# Nanobody variants against a DUF2789 domain-containing protein

A lone cysteine sits in the binding site of the target, a DUF2789 domain-containing protein from Pseudomonadota. It lies on the C-terminal helix, with a run of acidic residues before it and two arginines after it. Every structure and binding outcome described here is computed, and none is measured.

Target sequence: MDTSPHNFAALFKQLGLPNSHQEIDAFLAAHRLADGQALADAPFWNAAQAEFLREALEEDSDWAEEVDELACRLSR

Starting nanobody (VHH) sequence: EVQLLESGGGEVQPGGSLRLSCAASGFTHRIIASSWYRQAPGKQREWVSEIRSTGKINYAESVKGRFTISRDNAKNTLYLQMSSLRAEDTAVYYCAKIVKVTLYTYKYHWGQGTLVTVKP

In silico complex, binder last:
């Protein structure tokens, strides 16, 4: 059982994405945000994913820290 | 002006060790993460390790147990201690420091890179 309530693997699972270390690394290598592009506006999300990500940051949800880390890694 | 200057690269035998340093200056905004990336010839730049402003440390699976990231805030210096080096670790290593620009956006500042060559 995952005893950590929120981490990257849990975030990827919440988004309906593969969530092993290798799969997360591959996702982060394969995608990036354009300069100035907001996370939720990226074209590689479906509508439910985009809404979840937008709400997490805007509403400072329990997911905000993991979503911020994801956005940072994709903003490279 | 922001400057990042890497040092400590060089040639080493397999199984050897090196310590990379990244001296930072000119930052006027809070840094939210400090990272090492590397780029081998013919490959994309890949993430190696980071220290977040919270103190959280993360490593790529390929370097866990062999590399250690650390920092000395008094010297504004980020370090990467590399041990048990392998030929596949040969790359130019880049220091990056990241500031948050908006709620949704970030800016990366990059060093010039330092070459690490592990001889076969």
């Amino acid at each position: 059982m995952d005893t950590s309530p929120h981490n990257f693997a849990a975030l990827f699972k919440q988004l309906g994405l593969p969530n092993s270390h290798q799969e997360i690394d591959a996702f982060l290598a394969a995608h990036r945000l354009a300069d100035g592009q907001a996370l939720a506006d990226a074209p590689f999300w479906n509508a439910a994913q985009a809404e979840f990500l937008r709400e997490a940051l805007e509403e400072d949800s329990d997911w905000a820290e993991e979503v911020d880390e994801l956005a940072c890694r994709l903003s490279r | 002006e922001v400057q990042l200057l890497e040092s400590g690269g060089g040639e080493v035998q397999p199984g050897g060790s090196l310590r990379l340093s990244c001296a930072a200056s000119g930052f006027t905004h809070r840094i939210i993460a400090s990272s090492w990336y590397r780029q081998a010839p013919g490959k994309q730049r890949e993430w190696v390790s980071e220290i977040r402003s919270t103190g959280k440390i993360n490593y790529a699976e390929s370097v866990k147990g062999r590399f250690t990231i650390s920092r000395d805030n008094a010297k504004n210096t980020l370090y990467l201690q590399m041990s048990s080096l392998r030929a596949e670790d040969t790359a130019v290593y880049y220091c990056a420091k990241i500031v948050k620009v908006t709620l949704y956006t970030y800016k990366y500042h990059w060093g010039q890179g330092t070459l690490v060559t592990v001889k076969p």

Numbering runs sequentially along each chain and follows no antibody scheme. Each round makes one edit to the binder and compares the variant with the incumbent, the best design so far.

## CDR2 and CDR3 along the C-terminal helix

In round 1, the likely effect of N to K at position 58 is that binding gets neither stronger nor weaker. This CDR2 asparagine forms a hydrogen bond with target E69, whereas lysine lies against E69 and forms salt bridges with both E66 and E69. The cost of stripping water from these charges may cancel their attraction. The starting design remains the incumbent.

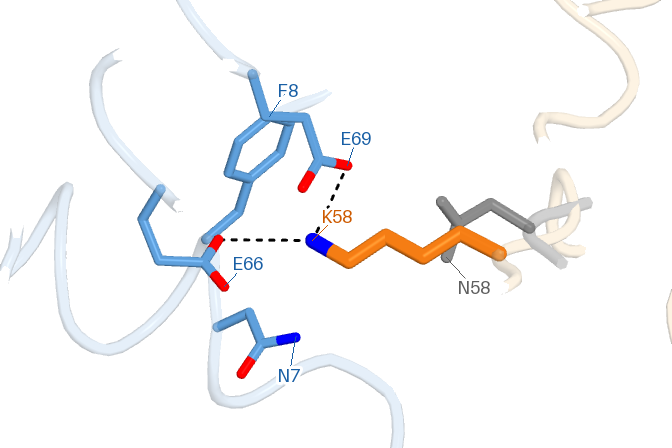
N to K at position 58, with the old side chain in gray, the new one in orange and target N7, F8, E66 and E69 in blue. Here and below, any dashes link polar atoms that lie close in one sampled model; the description keeps to bonds found in a majority of the models.

Round 2 changes K to N at position 100, and all told, the variant is predicted to bind the target no differently. The CDR3 lysine forms a salt bridge with target D68, which the shorter asparagine only grazes. Among several shifts elsewhere, binder R30 picks up a salt bridge with D68, which may compensate. K100 stays.

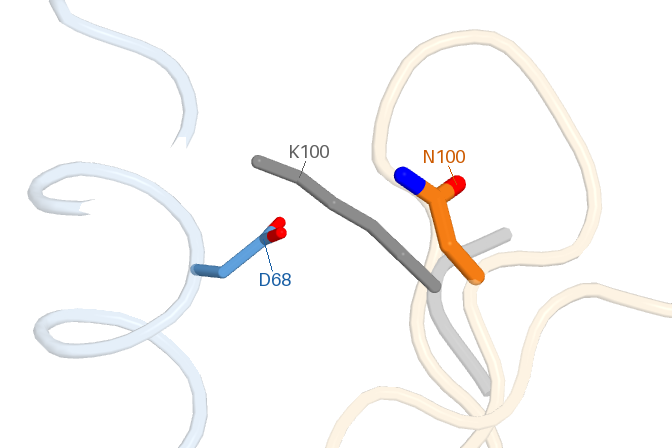
K to N at position 100 beside target D68, with the old binder laid onto the new pose.

With R to F at position 52 in round 3, predicted binding improves. The CDR2 arginine forms a salt bridge with target D68 and rests on E69. Phenylalanine gives up the bridge and lies across E69 and C72, which suggests that a long, charged side chain fits poorly here despite the nearby acids.

Elsewhere, binder R30 pairs with target D68, binder W47 moves from target R73 to R76, and binder E50 trades an unfavorable approach to target E69 for a salt bridge with R76. Binder N58 loses its hydrogen bond to E69. The same shifts accompany round 2, so they are unlikely to explain the gain alone. The F52 variant becomes the incumbent.

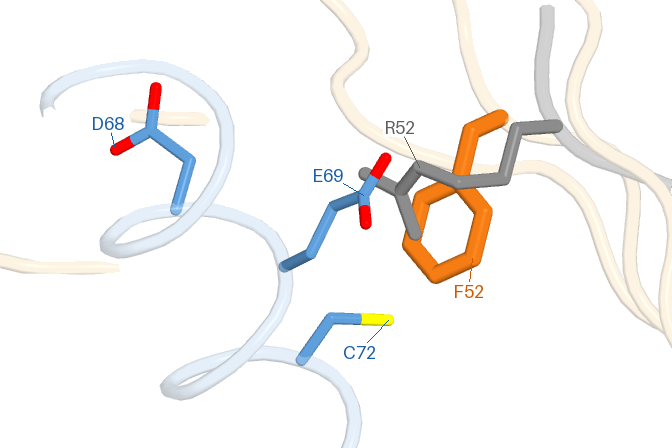
R to F at position 52, with target D68, E69 and C72.

In the round 4 variant, N to Y at position 58, modelled recognition of the target is poorer than in the incumbent. The asparagine now only brushes target R73 and R76, while tyrosine sits against E69 and R73 and forms a hydrogen bond with E69. Over in CDR3, however, binder Y104 loses its backbone hydrogen bond with target L39. The bulky ring may gain its local contacts by displacing the binder, and N58 is kept.

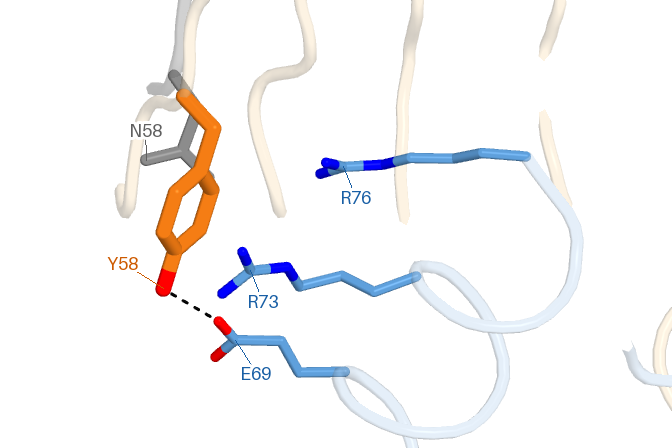
N to Y at position 58, with target E69, R73 and R76.

Round 5 changes Y to R at position 108, and next to the incumbent, the variant is expected to bind the target better. Both CDR3 side chains rest against target S75, so the contacts do not explain the gain. Added positive charge may suit a target that is acidic overall. R108 is carried forward with F52.

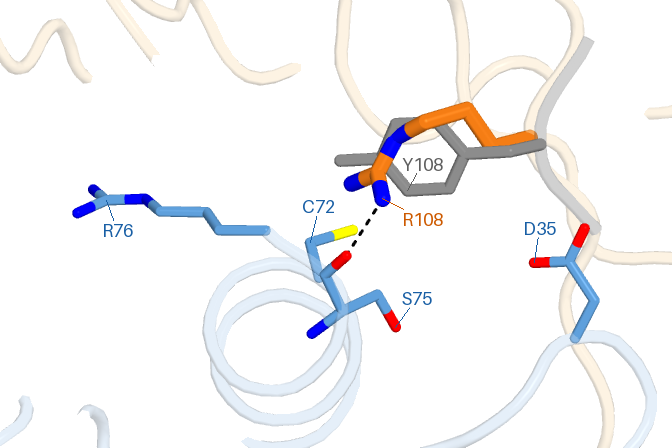
Y to R at position 108, with target D35, C72, S75 and R76.

## CDR2 around target E69

The likely effect of T to S at position 54, in round 6, is no change in binding strength. The threonine touches target E65 and forms a hydrogen bond with E69, while serine forms hydrogen bonds with both. Threonine's extra methyl group appears to matter little, and the incumbent stands.

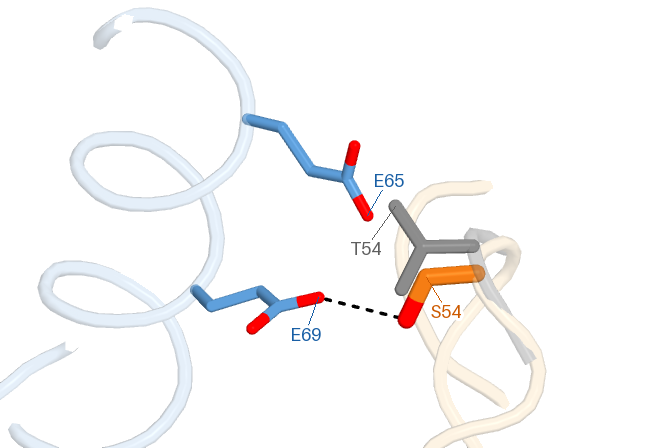
T to S at position 54, with target E65 and E69.

Round 7 changes K to R at position 56, and on balance the variant is predicted to bind no differently. Lysine already lies along target E69 and forms a salt bridge with it. Arginine keeps both contacts and adds a bridge to E66, but a second acidic partner seems to bring little benefit. K56 is retained.

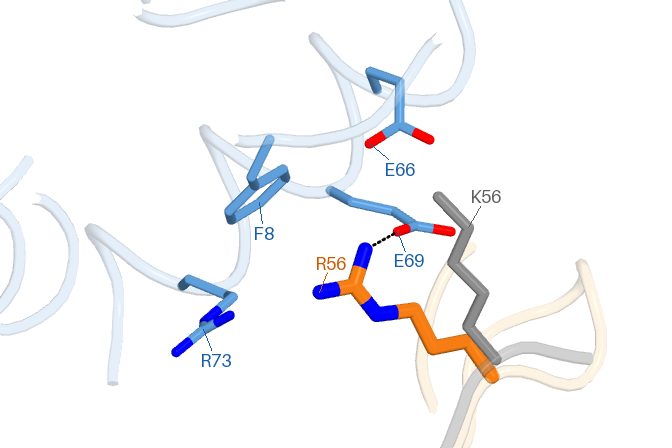
K to R at position 56, with target F8, E66, E69 and R73.

With F to R at position 52 in round 8, computed binding worsens. Phenylalanine covers target E69, C72 and R73 in the incumbent. The restored arginine keeps only E69, although it forms a salt bridge there. In agreement with round 3, charge pairing apparently fails to repay the cost of accommodating arginine at this spot. F52 stays.

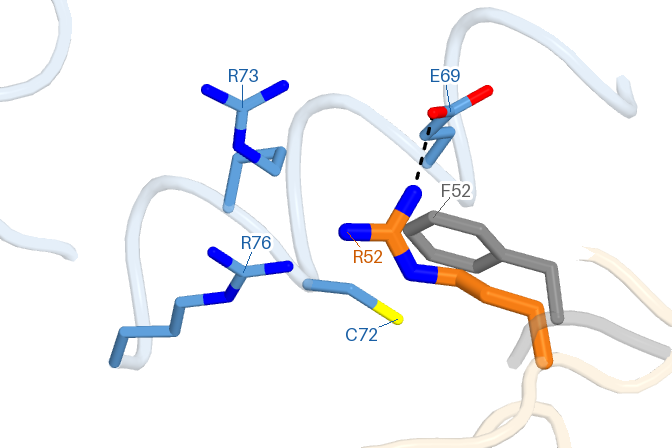
F to R at position 52, with target E69, C72, R73 and R76.

## The helical surface from target L57 to S75

In the round 9 variant, L to V at position 103, predicted recognition of the target is on a par with the incumbent's. The CDR3 leucine touches target L57 and E58, and the shorter valine reaches only L57. The hydrophobic contact survives, and the one with E58 looks dispensable. The edit is not adopted.

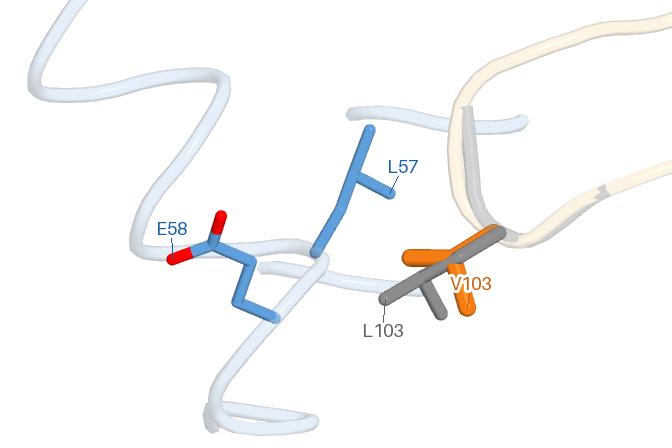
L to V at position 103, with target L57 and E58.

Round 10 changes I to F at position 98, and compared with the incumbent, the variant is predicted to bind better. The CDR3 isoleucine contacts only target C72, whereas phenylalanine spans A71, C72 and S75. Binder I32 loses its own contact with C72. These small target side chains plausibly leave a shallow surface that a flat ring covers more fully than a branched chain can. F98 joins F52 and R108 in the incumbent.

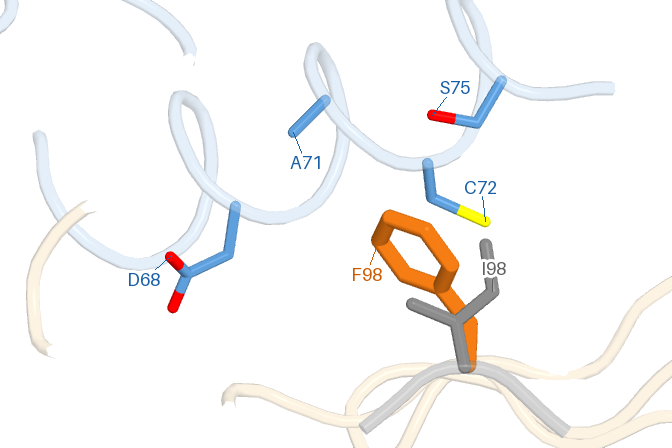
I to F at position 98, with target D68, A71, C72 and S75.

In round 11, the likely effect of T to E at position 54 is that binding neither strengthens nor weakens. Glutamate keeps threonine's contact with target E65, loses the hydrogen bond to E69 and puts a negative charge near both. The contacts do not explain why this goes unpenalized, though solvent may screen the repulsion. T54 remains.

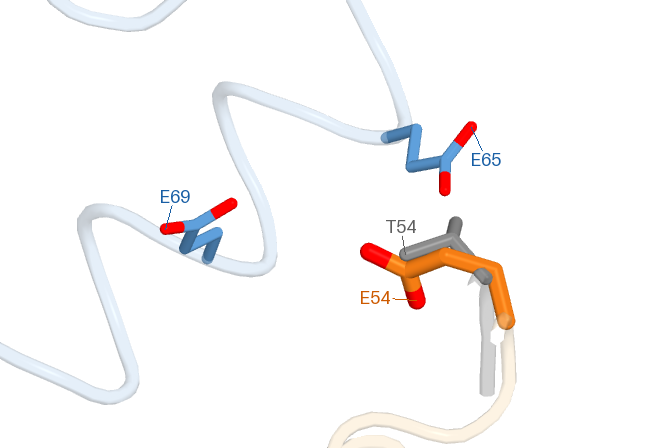
T to E at position 54, with target E65 and E69.

Round 12 changes Y to M at position 106, and all told, the variant is expected to bind the target more weakly. The CDR3 tyrosine lies against target D68 and A71 and forms a hydrogen bond with D68. Methionine keeps the A71 contact and gains a backbone hydrogen bond with target G36, but loses both interactions with D68. Tyrosine probably suits this partly polar patch because it offers a ring and a hydroxyl together. Y106 is kept.

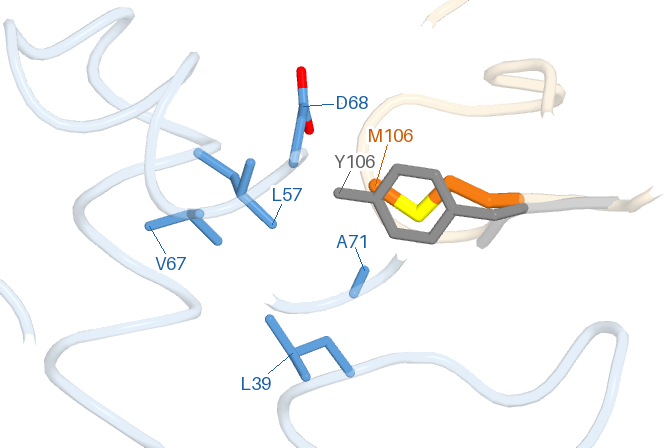
Y to M at position 106, with target L39, L57, V67, D68 and A71.

## The CDR2 face and the CDR3 tip

With K to R at position 56 in round 13, now on a binder carrying F98, predicted binding holds. Arginine again forms salt bridges with target E66 and E69, but lacks lysine's close packing against E69. The two basic residues appear interchangeable, and the incumbent is unchanged.

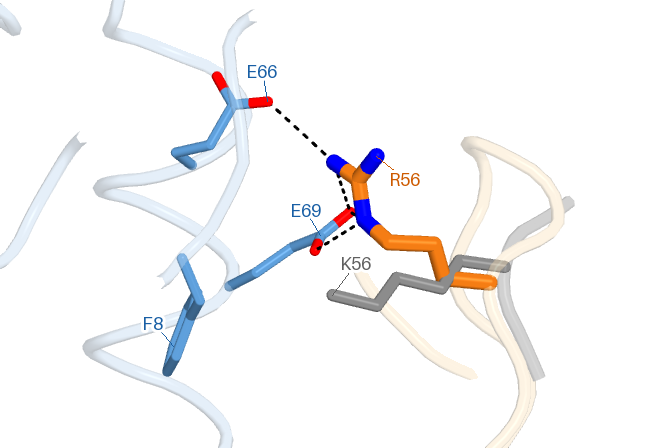
K to R at position 56, with target F8, E66 and E69.

In the round 14 variant, F to N at position 52, modelled recognition of the target is about equal to that of the incumbent. A hydrogen bond to target E69 replaces the ring's contacts with E69 and C72. Binder T54 loses hold of target E65 and E69, binder K56 loses its salt bridge, and binder E50 comes near the like-charged E69. Meanwhile, binder R108 gains a backbone hydrogen bond to target D35.

Since a small polar residue matches phenylalanine, the advantage in rounds 3 and 8 may owe more to the absence of arginine than to the ring itself. F52 stays in the incumbent.

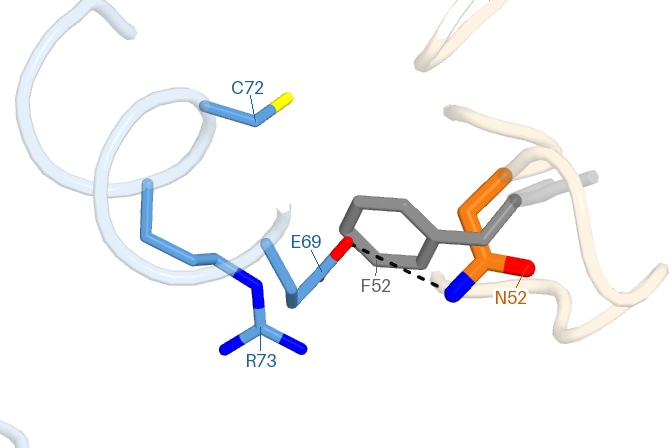
F to N at position 52, with target E69, C72 and R73.

Round 15 repeats L to V at position 103, and next to the incumbent, the variant is predicted to bind about equally well. Leucine now makes only glancing contact with target L57 and E58, while valine settles against L57. Either aliphatic side chain seems adequate, and L103 is retained.

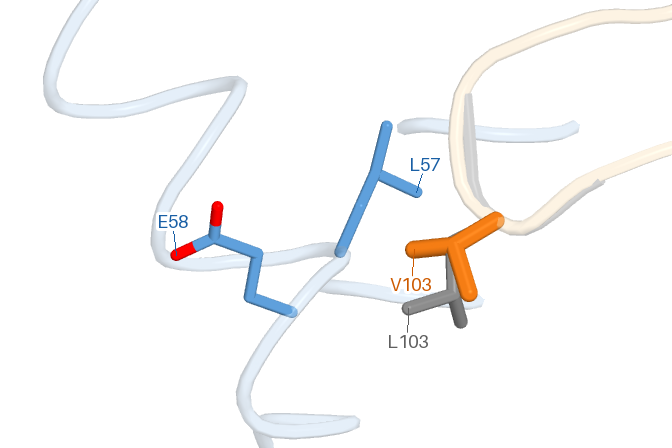
L to V at position 103, with target L57 and E58.

In round 16, the likely effect of T to L at position 105 is that binding stays much as it is. Both side chains rest on A38 in a target loop, so the larger hydrophobic group apparently finds nothing more to cover. The edit is not carried forward.

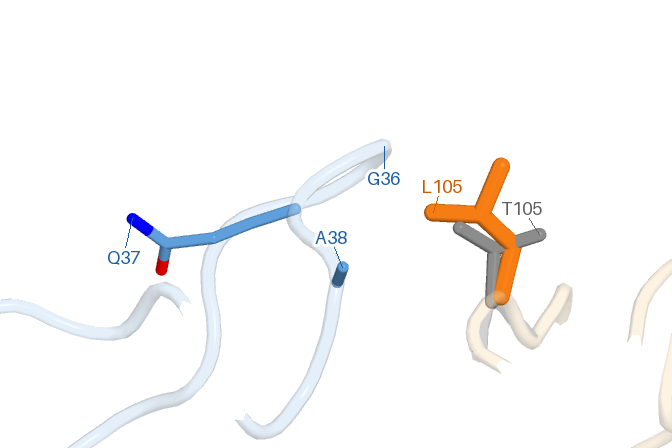
T to L at position 105, with target G36, Q37 and A38.

## The interface as a whole

The best design overall is the round 10 variant, which carries R to F at position 52, I to F at position 98 and Y to R at position 108. It is predicted to bind far better than the starting design, and its interface is modelled with confidence.

Final nanobody sequence: EVQLLESGGGEVQPGGSLRLSCAASGFTHRIIASSWYRQAPGKQREWVSEIFSTGKINYAESVKGRFTISRDNAKNTLYLQMSSLRAEDTAVYYCAKFVKVTLYTYKRHWGQGTLVTVKP

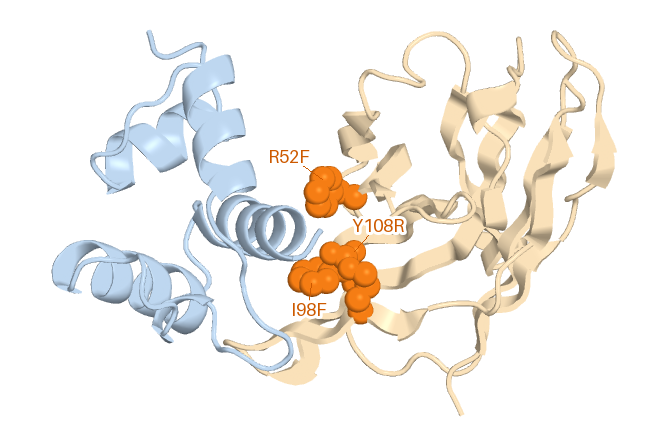
The whole final complex, with the target in pale blue, the binder in pale orange and the side chains that differ from the start as orange spheres.

The predictions favor a binder that lays aromatic CDR3 side chains along the target's C-terminal helix: phenylalanine at position 98 over A71, C72 and S75, and tyrosine at 106 against D68 and A71. They prefer arginine to tyrosine at 108. That arginine forms a hydrogen bond with the backbone of target C72 in the final model, but so does the tyrosine in the starting one, leaving the reason uncertain. At position 52 they favor an uncharged residue, with phenylalanine and asparagine faring alike.

Around this core, binder K56 pairs with target E69, K100 with target D68, and E50 with target R76, while binder Y104 holds target E58 and the backbone of L39. Positions 50 and 104 are untested, and positions 54, 56, 100, 103 and 105 tolerate the alternatives tried. The predictions argue against arginine at 52, tyrosine at 58 and methionine at 106. Although the site is acidic, they show no benefit from extra salt bridges to target E66, and instead favor fuller coverage of the surface around its cysteine.